# Mutating a nanobody against a bacterial DUF503 family protein

The target, a bacterial DUF503 family protein: MVFSLGRIALYLREKPPSLKEKRRVVKSLKDRIRARFNVSISEVDNQDLRHRATLGIALVCSDRKQAQTISDRIVEFIREAKKVEIIEHDFIIENY

The starting nanobody, numbered sequentially along its chain: EVQLVESGGGLVQAGGSLRLSCVASGILDYRSNHAWYRQPPGNERDWVATIEGSRATYADSVKGRFTVSRDNAKNTLYLQMNSLEPEDTATYYCWDSKRRIWGQGTLVTVSS

Predicted structure:
Amino acid sequence: MVFSLGRIALYLREKPPSLKEKRRVVKSLKDRIRARFNVSISEVDNQDLRHRATLGIALVCSDRKQAQTISDRIVEFIREAKKVEIIEHDFIIENY
Amino acid sequence: EVQLVESGGGLVQAGGSLRLSCVASGILDYRSNHAWYRQPPGNERDWVATIEGSRATYADSVKGRFTVSRDNAKNTLYLQMNSLEPEDTATYYCWDSKRRIWGQGTLVTVSS
Repeated sequence: MVFSLGRIALYLREKPPSLKEKRRVVKSLKDRIRARFNVSISEVDNQDLRHRATLGIALVCSDRKQAQTISDRIVEFIREAKKVEIIEHDFIIENY
Repeated sequence: EVQLVESGGGLVQAGGSLRLSCVASGILDYRSNHAWYRQPPGNERDWVATIEGSRATYADSVKGRFTVSRDNAKNTLYLQMNSLEPEDTATYYCWDSKRRIWGQGTLVTVSS
């Protein structure tokens, strides 16, 4: 069994006017990712910042190539979102 | 171990230009994220620009004025800064996201 654990640091364009509005943007993004990918996803850092959000993502696969492919596709899906930019991302892919 | 060393900072008048360099002691992986951050005096370190492969992205405050680039033959990351403003005054840091290492920084001071 192979797992992928990802950390994706985001910059929110047009700094939301409140934490409530920031959380709506982040929730919308998380919901769209969960709808397209079979992953666990949460905001894991920068919850108190209007212009930043860090997402944690976890998934399991049968092989490393598939895990890498899915992880890459999640990154590209986020890049297409207009309200955020990826500051950095890092994924660990390991056998279990 | 791999180290990052920034250079090219200095004092410049508003409207001027500077090019910062970040030299790695090892091979830069052009497919990984390399970034510039800056820390204004008395403030937190803030994201400026990221490059991954040929893709460059910028914080809104520098877009159109700054250009990030990489010379893989020289293991060097660049930040070209044009139309500098006093608000750009900061210590600029290079970041390698794969290795999770920072450079020691180079000071840029923009006078009016």

All structures and effects on binding described here were computed, and none was tested experimentally.

## Round 1: Asn33Phe

Predicted affinity was higher with Asn33Phe, in the binder's CDR1, and this design became the running best. The asparagine had rested against target Glu88 and hydrogen-bonded to the His89 backbone. Phenylalanine gave up that bond but covered Ile87, Glu88 and His89, and this broader packing along the target strand probably repaid the loss. Elsewhere, binder Glu52 lost its hydrogen bond to His89, while binder Ala59 gained contact with target Tyr11, and binder Asp60 with Tyr11 and Glu14.

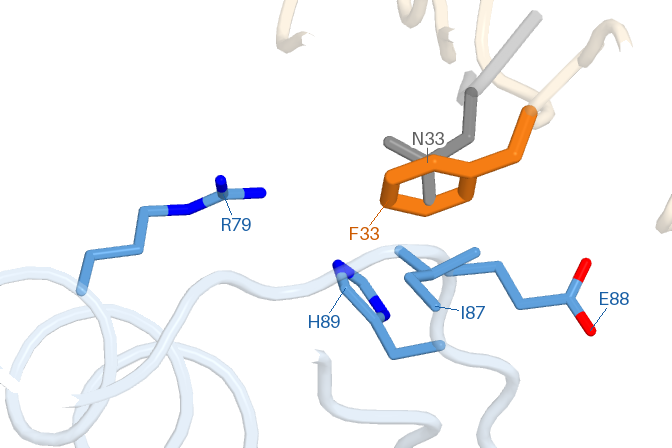
Asn33Phe, with the old side chain in gray, the new one in orange, and target Arg79, Ile87, Glu88 and His89 in blue. These views use one predicted model apiece and draw its polar contacts as dashes; the text follows the consensus of the predictions, so the two can differ.

## Round 2: Arg55Glu

Computed binding went down sharply with Arg55Glu in CDR2, so the arginine stayed. It had lain against target Arg79 despite their shared positive charge. Glutamate might seem the natural partner for Arg79, but the mutant could not be placed reliably on the target, leaving no new contacts to interpret.

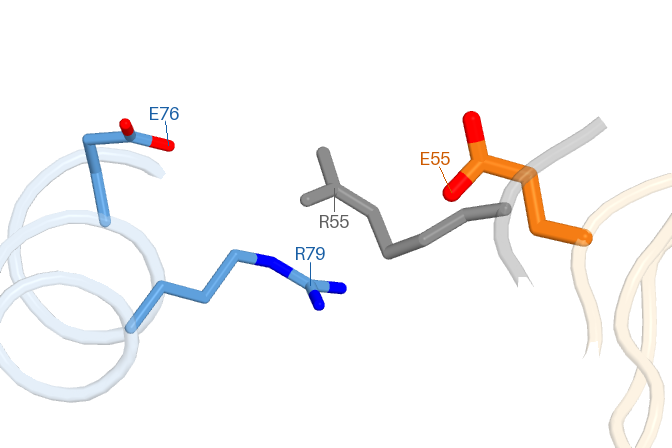
Arg55Glu, shown with target Glu76 and Arg79.

## Round 3: Thr57Tyr

The calculation strongly disfavored Thr57Tyr, also in CDR2, and it was dropped. Threonine had packed against target Glu85, whereas tyrosine gave no dependable model of the complex. There may have been too little room for a large ring.

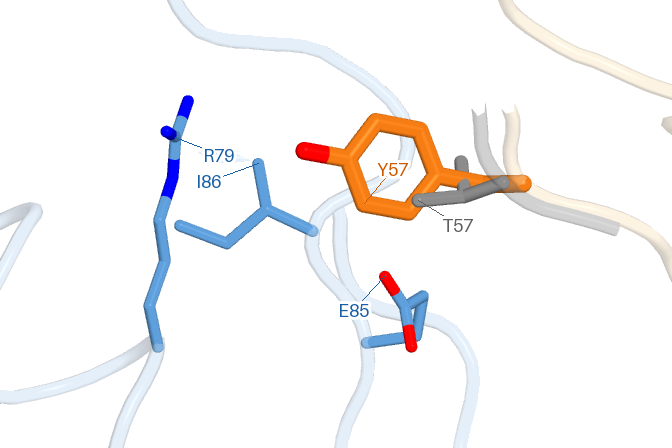
Thr57Tyr, shown with target Arg79, Glu85 and Ile86.

## Round 4: Tyr58Leu

With Tyr58Leu in CDR2, the nanobody was predicted to bind more weakly, and the running best stood. The backbone of Tyr58 had hydrogen-bonded to target Arg13, which leucine only grazed. Binder Asp60 also lost its hydrogen bonds to target Tyr11 and Glu14, although binder Thr57 gained one to target Glu85. The tyrosine ring may have helped by holding this stretch of backbone in position.

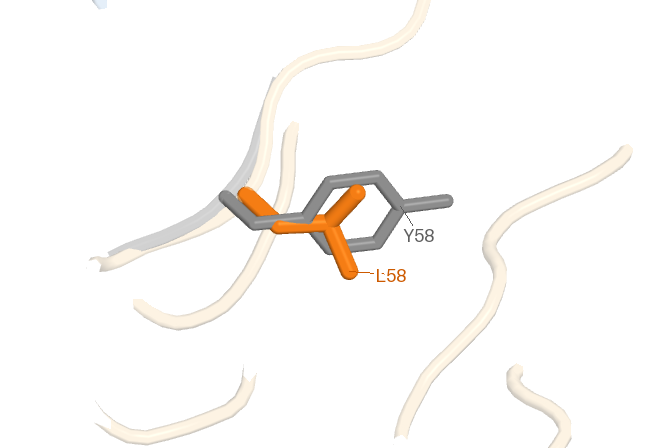
A close view of Tyr58Leu, with no target residue near enough to be drawn.

## Round 5: Ser97Lys

Ser97Lys, in CDR3, was predicted to be neutral and was not adopted. Lysine kept the serine's packing against target Glu88 but traded the hydrogen bond there for a salt bridge to target Asp90. Binder Arg100 also paired with Asp90 and left the vicinity of target Arg7, while binder Thr57 lost its packing against target Glu85. Gains and losses apparently cancelled.

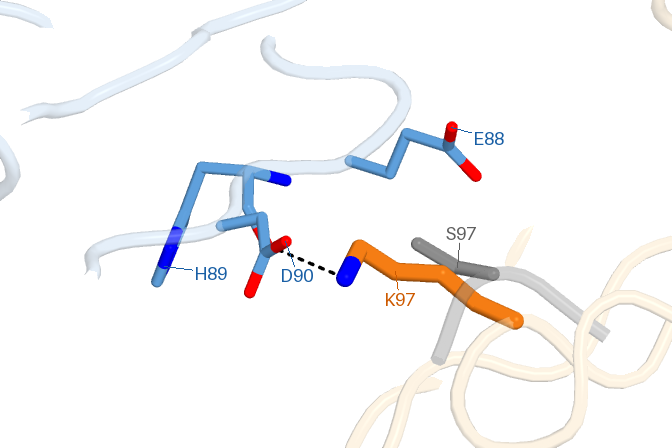
Ser97Lys, shown with target Glu88, His89 and Asp90.

## Round 6: Thr50Tyr + Thr57Arg

Predicted affinity was far lower for the CDR2 pair Thr50Tyr + Thr57Arg, and neither was kept. Thr50 had packed against target Ile87 and hydrogen-bonded to its backbone, while Thr57 lay against target Glu85. With both enlarged, no trustworthy binding arrangement emerged. Crowding was a plausible cause, but the two effects could not be separated.

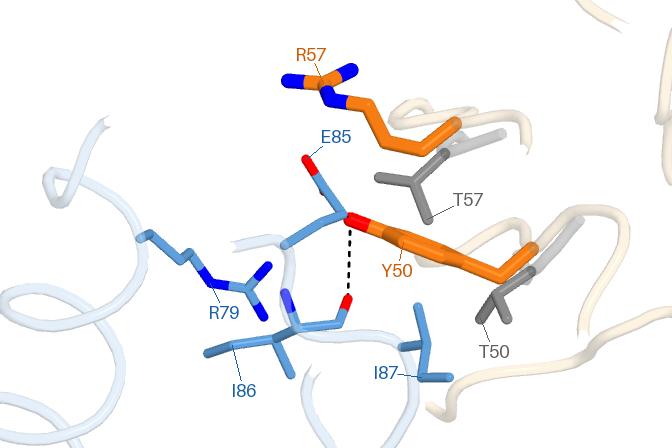
Thr50Tyr + Thr57Arg, shown with target Arg79, Glu85, Ile86 and Ile87.

## Round 7: Ala59Met

Computed binding went up with Ala59Met in CDR2, which joined Phe33 in the running best. Both alanine and methionine sat against target Tyr11, and binder Thr57 lost its packing against target Glu85. The contacts alone did not explain the gain, though a longer, flexible, nonpolar side chain may fit an aromatic ring more closely.

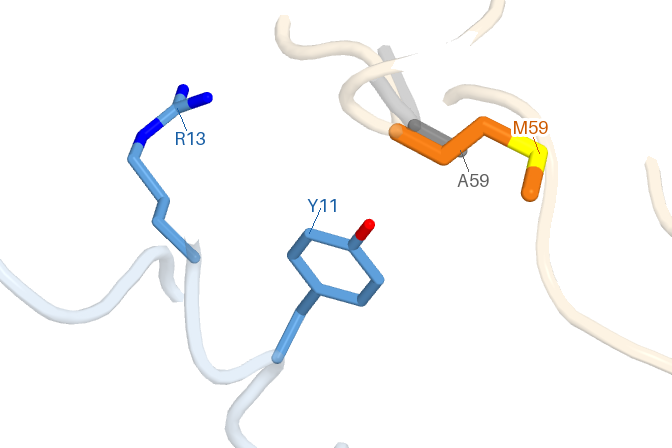
Ala59Met, shown with target Tyr11 and Arg13.

## Round 8: Glu52Asp

Glu52Asp, in CDR2, was predicted to be deleterious, so glutamate remained. Either acid formed a salt bridge with target Arg79, but with aspartate, binder Ser97 lost its hydrogen bond to target Glu88. Reaching Arg79 with a side chain one methylene shorter may have shifted the binder enough to disturb CDR3.

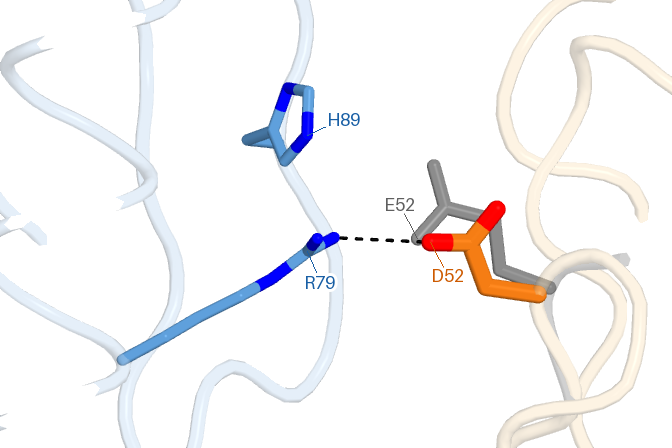
Glu52Asp, shown with target Arg79 and His89.

## Round 9: Phe33Asp + Met59Ala

The combination Phe33Asp + Met59Ala was heavily disfavored by the calculation and discarded. Aspartate behaved like the original asparagine, touching target Glu88 and bonding to the His89 backbone without the ring's wider packing. Alanine still met target Tyr11, but binder Asp60 lost its bond to the backbone of target Glu14. Both earlier gains had been removed, and an acid beside Glu88 may have added repulsion.

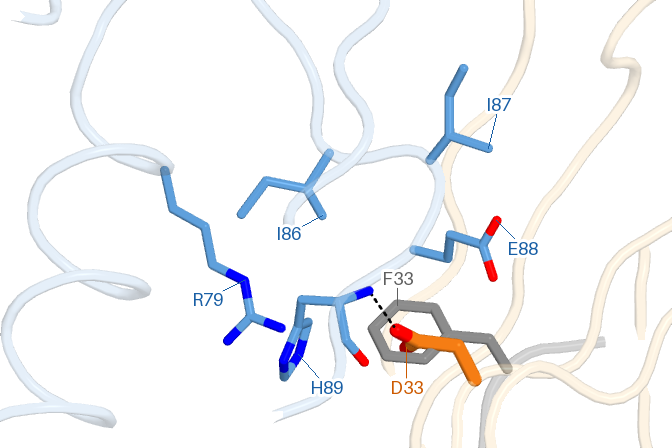
Phe33Asp, shown with target Arg79, Ile86, Ile87, Glu88 and His89.

## Round 10: Ser97Ala

The Ser97Ala mutant was predicted to bind more tightly and became the running best. Serine had hydrogen-bonded to target Glu88. Alanine simply packed against it, and binder Arg100 gained a salt bridge to the same glutamate. Removing the hydroxyl may have freed the carboxylate for a charged partner.

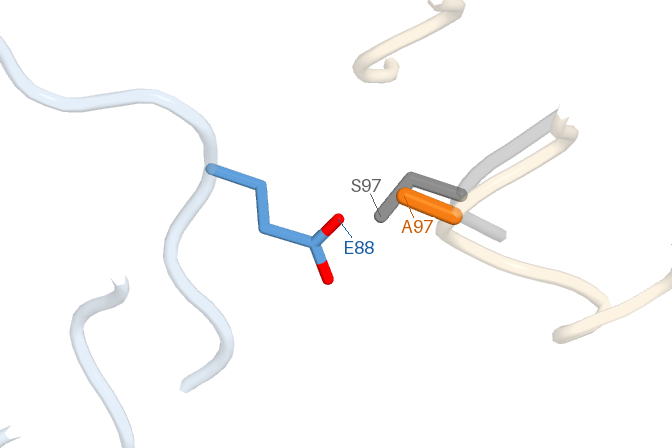
Ser97Ala, shown with target Glu88.

## Round 11: Arg100Pro

Arg100Pro, in CDR3, sent computed binding steeply down and was rejected. Arginine had paired with target Glu88, albeit near the like charge of target Arg7, whereas proline made no lasting contact. Binder Ala97 also came away from Glu88, and binder Trp95 went from hydrogen-bonding that residue to merely resting against it. Both the missing charge and proline's constrained backbone could have contributed.

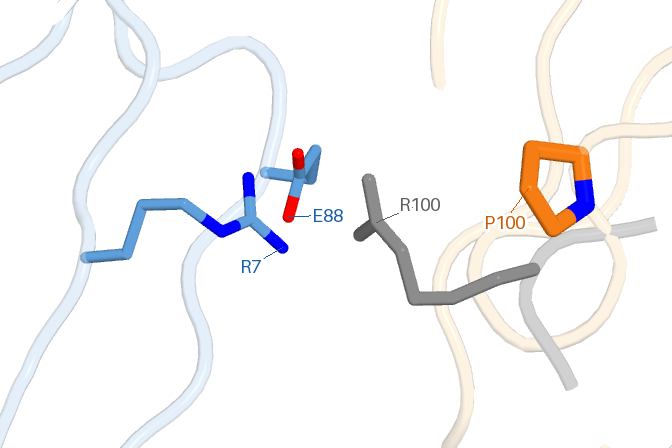
Arg100Pro, shown with target Arg7 and Glu88.

## Round 12: Arg55Phe

Predicted affinity was much lower with Arg55Phe, leaving the running best unchanged. The arginine's packing against target Arg79 disappeared, and phenylalanine found no stable partner. New hydrogen bonds from binder Thr57 to target Arg13 and Glu85 did not compensate. Guanidinium groups can stack despite their charge, which might explain why neither an acid nor an aromatic ring could replace Arg55.

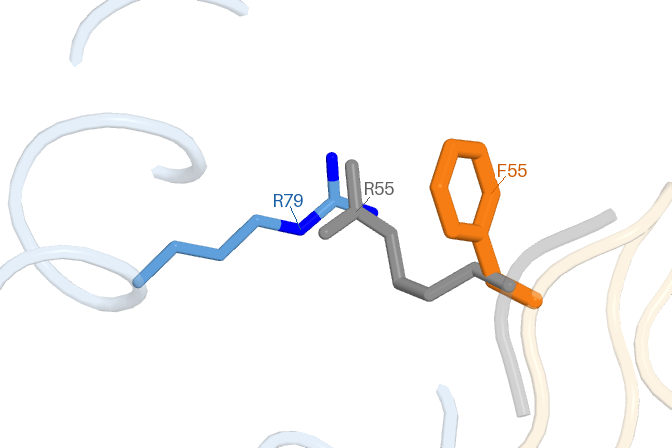
Arg55Phe, shown with target Arg79.

## Round 13: Arg55Lys + Ala97Gly

Together, Arg55Lys + Ala97Gly were predicted to be strongly deleterious and were not retained. Lysine kept a positive charge near target Arg79 without the arginine's packing, and glycine scarcely reached target Glu88, where the alanine methyl had rested. Binder Thr57 did settle back against target Glu85. Either loss of packing, or both, could have driven the decline.

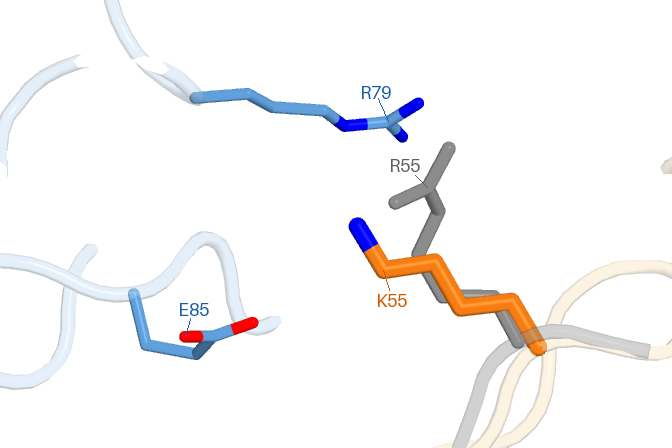
Arg55Lys, shown with target Arg79 and Glu85.

## Round 14: Phe33Val + Arg100Tyr

A design carrying Phe33Val + Arg100Tyr was predicted to bind far more weakly and was set aside. Valine touched target Glu88 but not Ile87 or His89, and tyrosine leaned on target Arg7 while the Glu88 salt bridge vanished. New hydrogen bonds, from binder Tyr37 to Glu88 and binder Glu52 to His89, apparently fell short of replacing these contacts. Neither mutation's share was isolated.

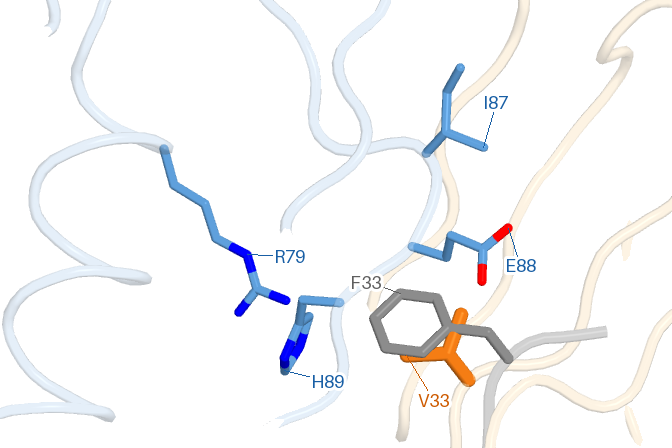
Phe33Val, shown with target Arg79, Ile87, Glu88 and His89.

## Round 15: Ala97Tyr

Ala97Tyr was strongly disfavored by the calculation, and alanine stayed. Tyrosine still packed against target Glu88, but binder Arg100 lost its salt bridge there. The rigid ring probably obstructed that pairing. The flexible lysine tried earlier, neutral relative to serine, had at least brought alternative salt bridges to target Asp90.

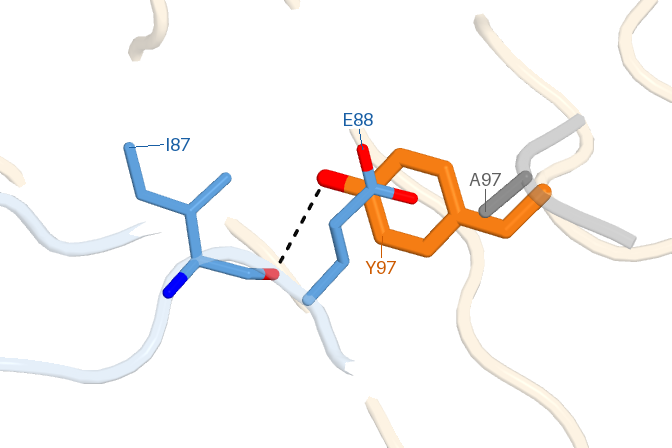
Ala97Tyr, shown with target Ile87 and Glu88.

## Round 16: Phe33Asn

Computed binding went far down with the reversion Phe33Asn, so phenylalanine was retained. Asparagine recovered its hydrogen bond to the backbone of target His89, and binder Glu52 again bonded to and packed against that histidine. Packing from position 33, however, shrank to target Glu88 alone. This single change suggested that covering the strand mattered more than those polar contacts.

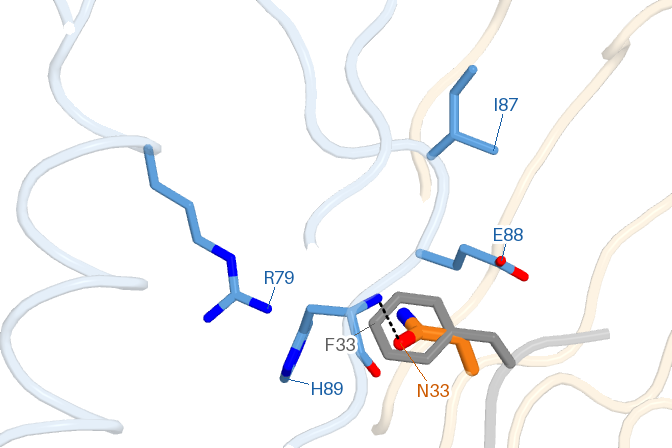
Phe33Asn, shown with target Arg79, Ile87, Glu88 and His89.

## Round 17: Glu52Asp

Tried with Ala97 now in place, Glu52Asp gave much lower predicted affinity and was again dropped. The salt bridge to target Arg79 survived, but the one between binder Arg100 and target Glu88 did not. The shorter acid had thus twice cost a CDR3 contact with Glu88, suggesting that glutamate's length let both sites engage at once.

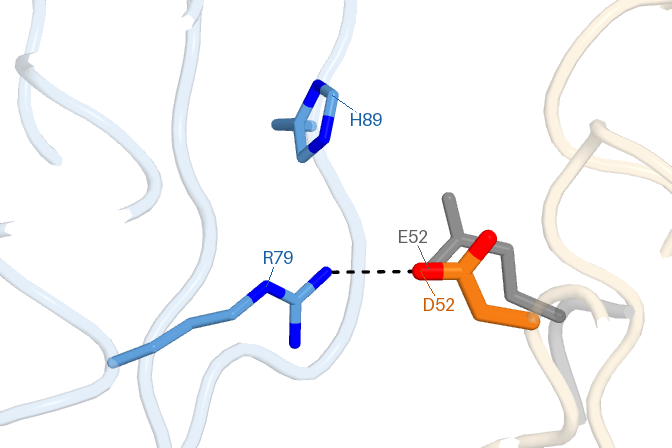
Glu52Asp, shown with target Arg79 and His89.

## Round 18: Arg31Ser + Thr57Gly

Arg31Ser + Thr57Gly was predicted to be beneficial, and both mutations entered the running best. Position 31, in CDR1, had no persistent target contact before or after. Thr57 had only brushed target Glu85 and Ile86, and glycine just brushed Glu85, while binder Asp60 gained packing against target Arg13. Glycine may have let CDR2 settle, but neither mutation was tested alone, so neither could be credited.

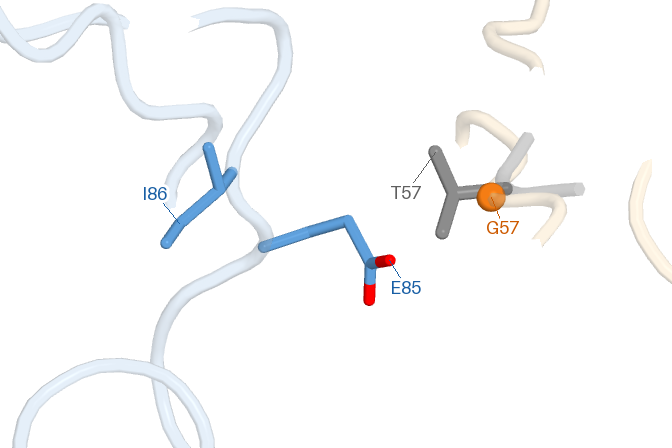
Thr57Gly, shown with target Glu85 and Ile86.

## Round 19: Phe33Tyr + Gly57Leu

Computed binding went down with Phe33Tyr + Gly57Leu, and the running best held. Tyrosine added hydrogen bonds to target Arg79 and His89 and kept the ring's packing except against Ile86, while leucine made fuller contact with target Glu85. However, binder Thr50, Arg55 and Asp60 lost their packing against target Ile87, Arg79 and Arg13, respectively. Added bulk at either position may have eased the surfaces apart.

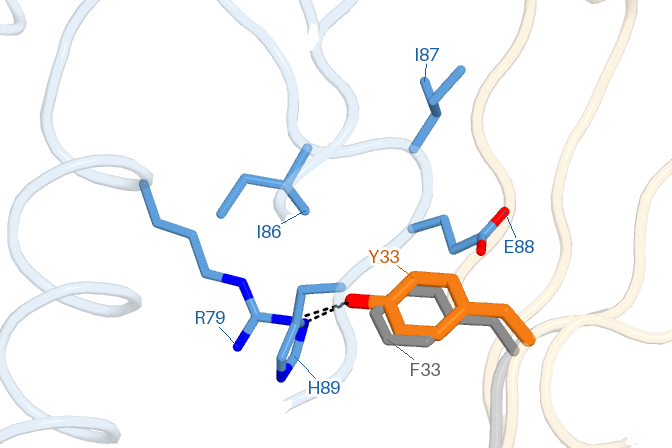
Phe33Tyr, shown with target Arg79, Ile86, Ile87, Glu88 and His89.

## Arg31Ser + Asn33Phe + Thr57Gly + Ala59Met + Ser97Ala

The best design overall came from round 18 and carried these five mutations. Its predicted affinity was far higher than the starting nanobody's, and its interface was modeled with confidence.

Its sequence: EVQLVESGGGLVQAGGSLRLSCVASGILDYSSFHAWYRQPPGNERDWVATIEGSRAGYMDSVKGRFTVSRDNAKNTLYLQMNSLEPEDTATYYCWDAKRRIWGQGTLVTVSS

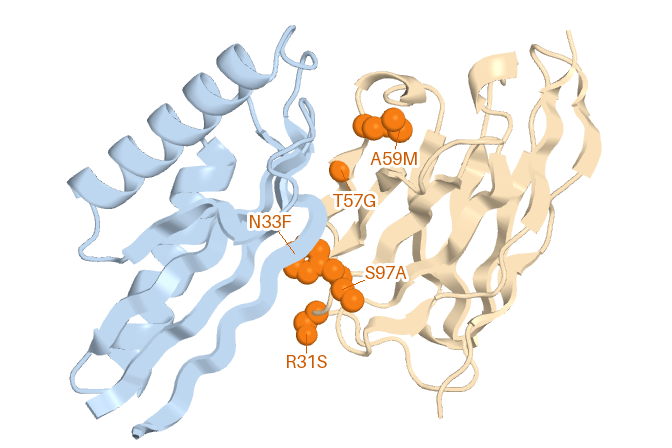
The whole final complex, with the target in pale blue, the binder in pale orange and side chains that differ from the start as orange spheres.

## What this target wants from a binder

The predictions favored broad packing along the target strand from Ile86 to His89. Phenylalanine at binder position 33 supplied it and outperformed a hydrogen-bonding asparagine, while binder Thr50 held the Ile87 backbone. Target Glu88 was best served by a hydrogen bond from binder Trp95, a small nonpolar Ala97 and a salt bridge from Arg100.

At target Arg79, the calculation preferred a full-length glutamate at binder position 52 and an arginine at 55, despite the like charge. Around target Tyr11, Arg13 and Glu14, it favored tyrosine at binder position 58 and methionine at 59, beside the polar contacts of Asp60. In the binder framework, Trp47 lay against target Tyr11 and Ile87, and Asp46 engaged target His51 and Arg52. Binder positions 46, 47, 60 and 95 were never varied, so their preferences remained unknown.

The predictions argued against glutamate or phenylalanine at binder position 55, aspartate at 52, leucine at 58, tyrosine at 97 and proline at 100. Every design with a residue larger than threonine at 57 was also disfavored, although only tyrosine was tested alone. Above all, they favored side chains that left the rest of the interface seated, since a new hydrogen bond or salt bridge often failed to repay contacts lost elsewhere.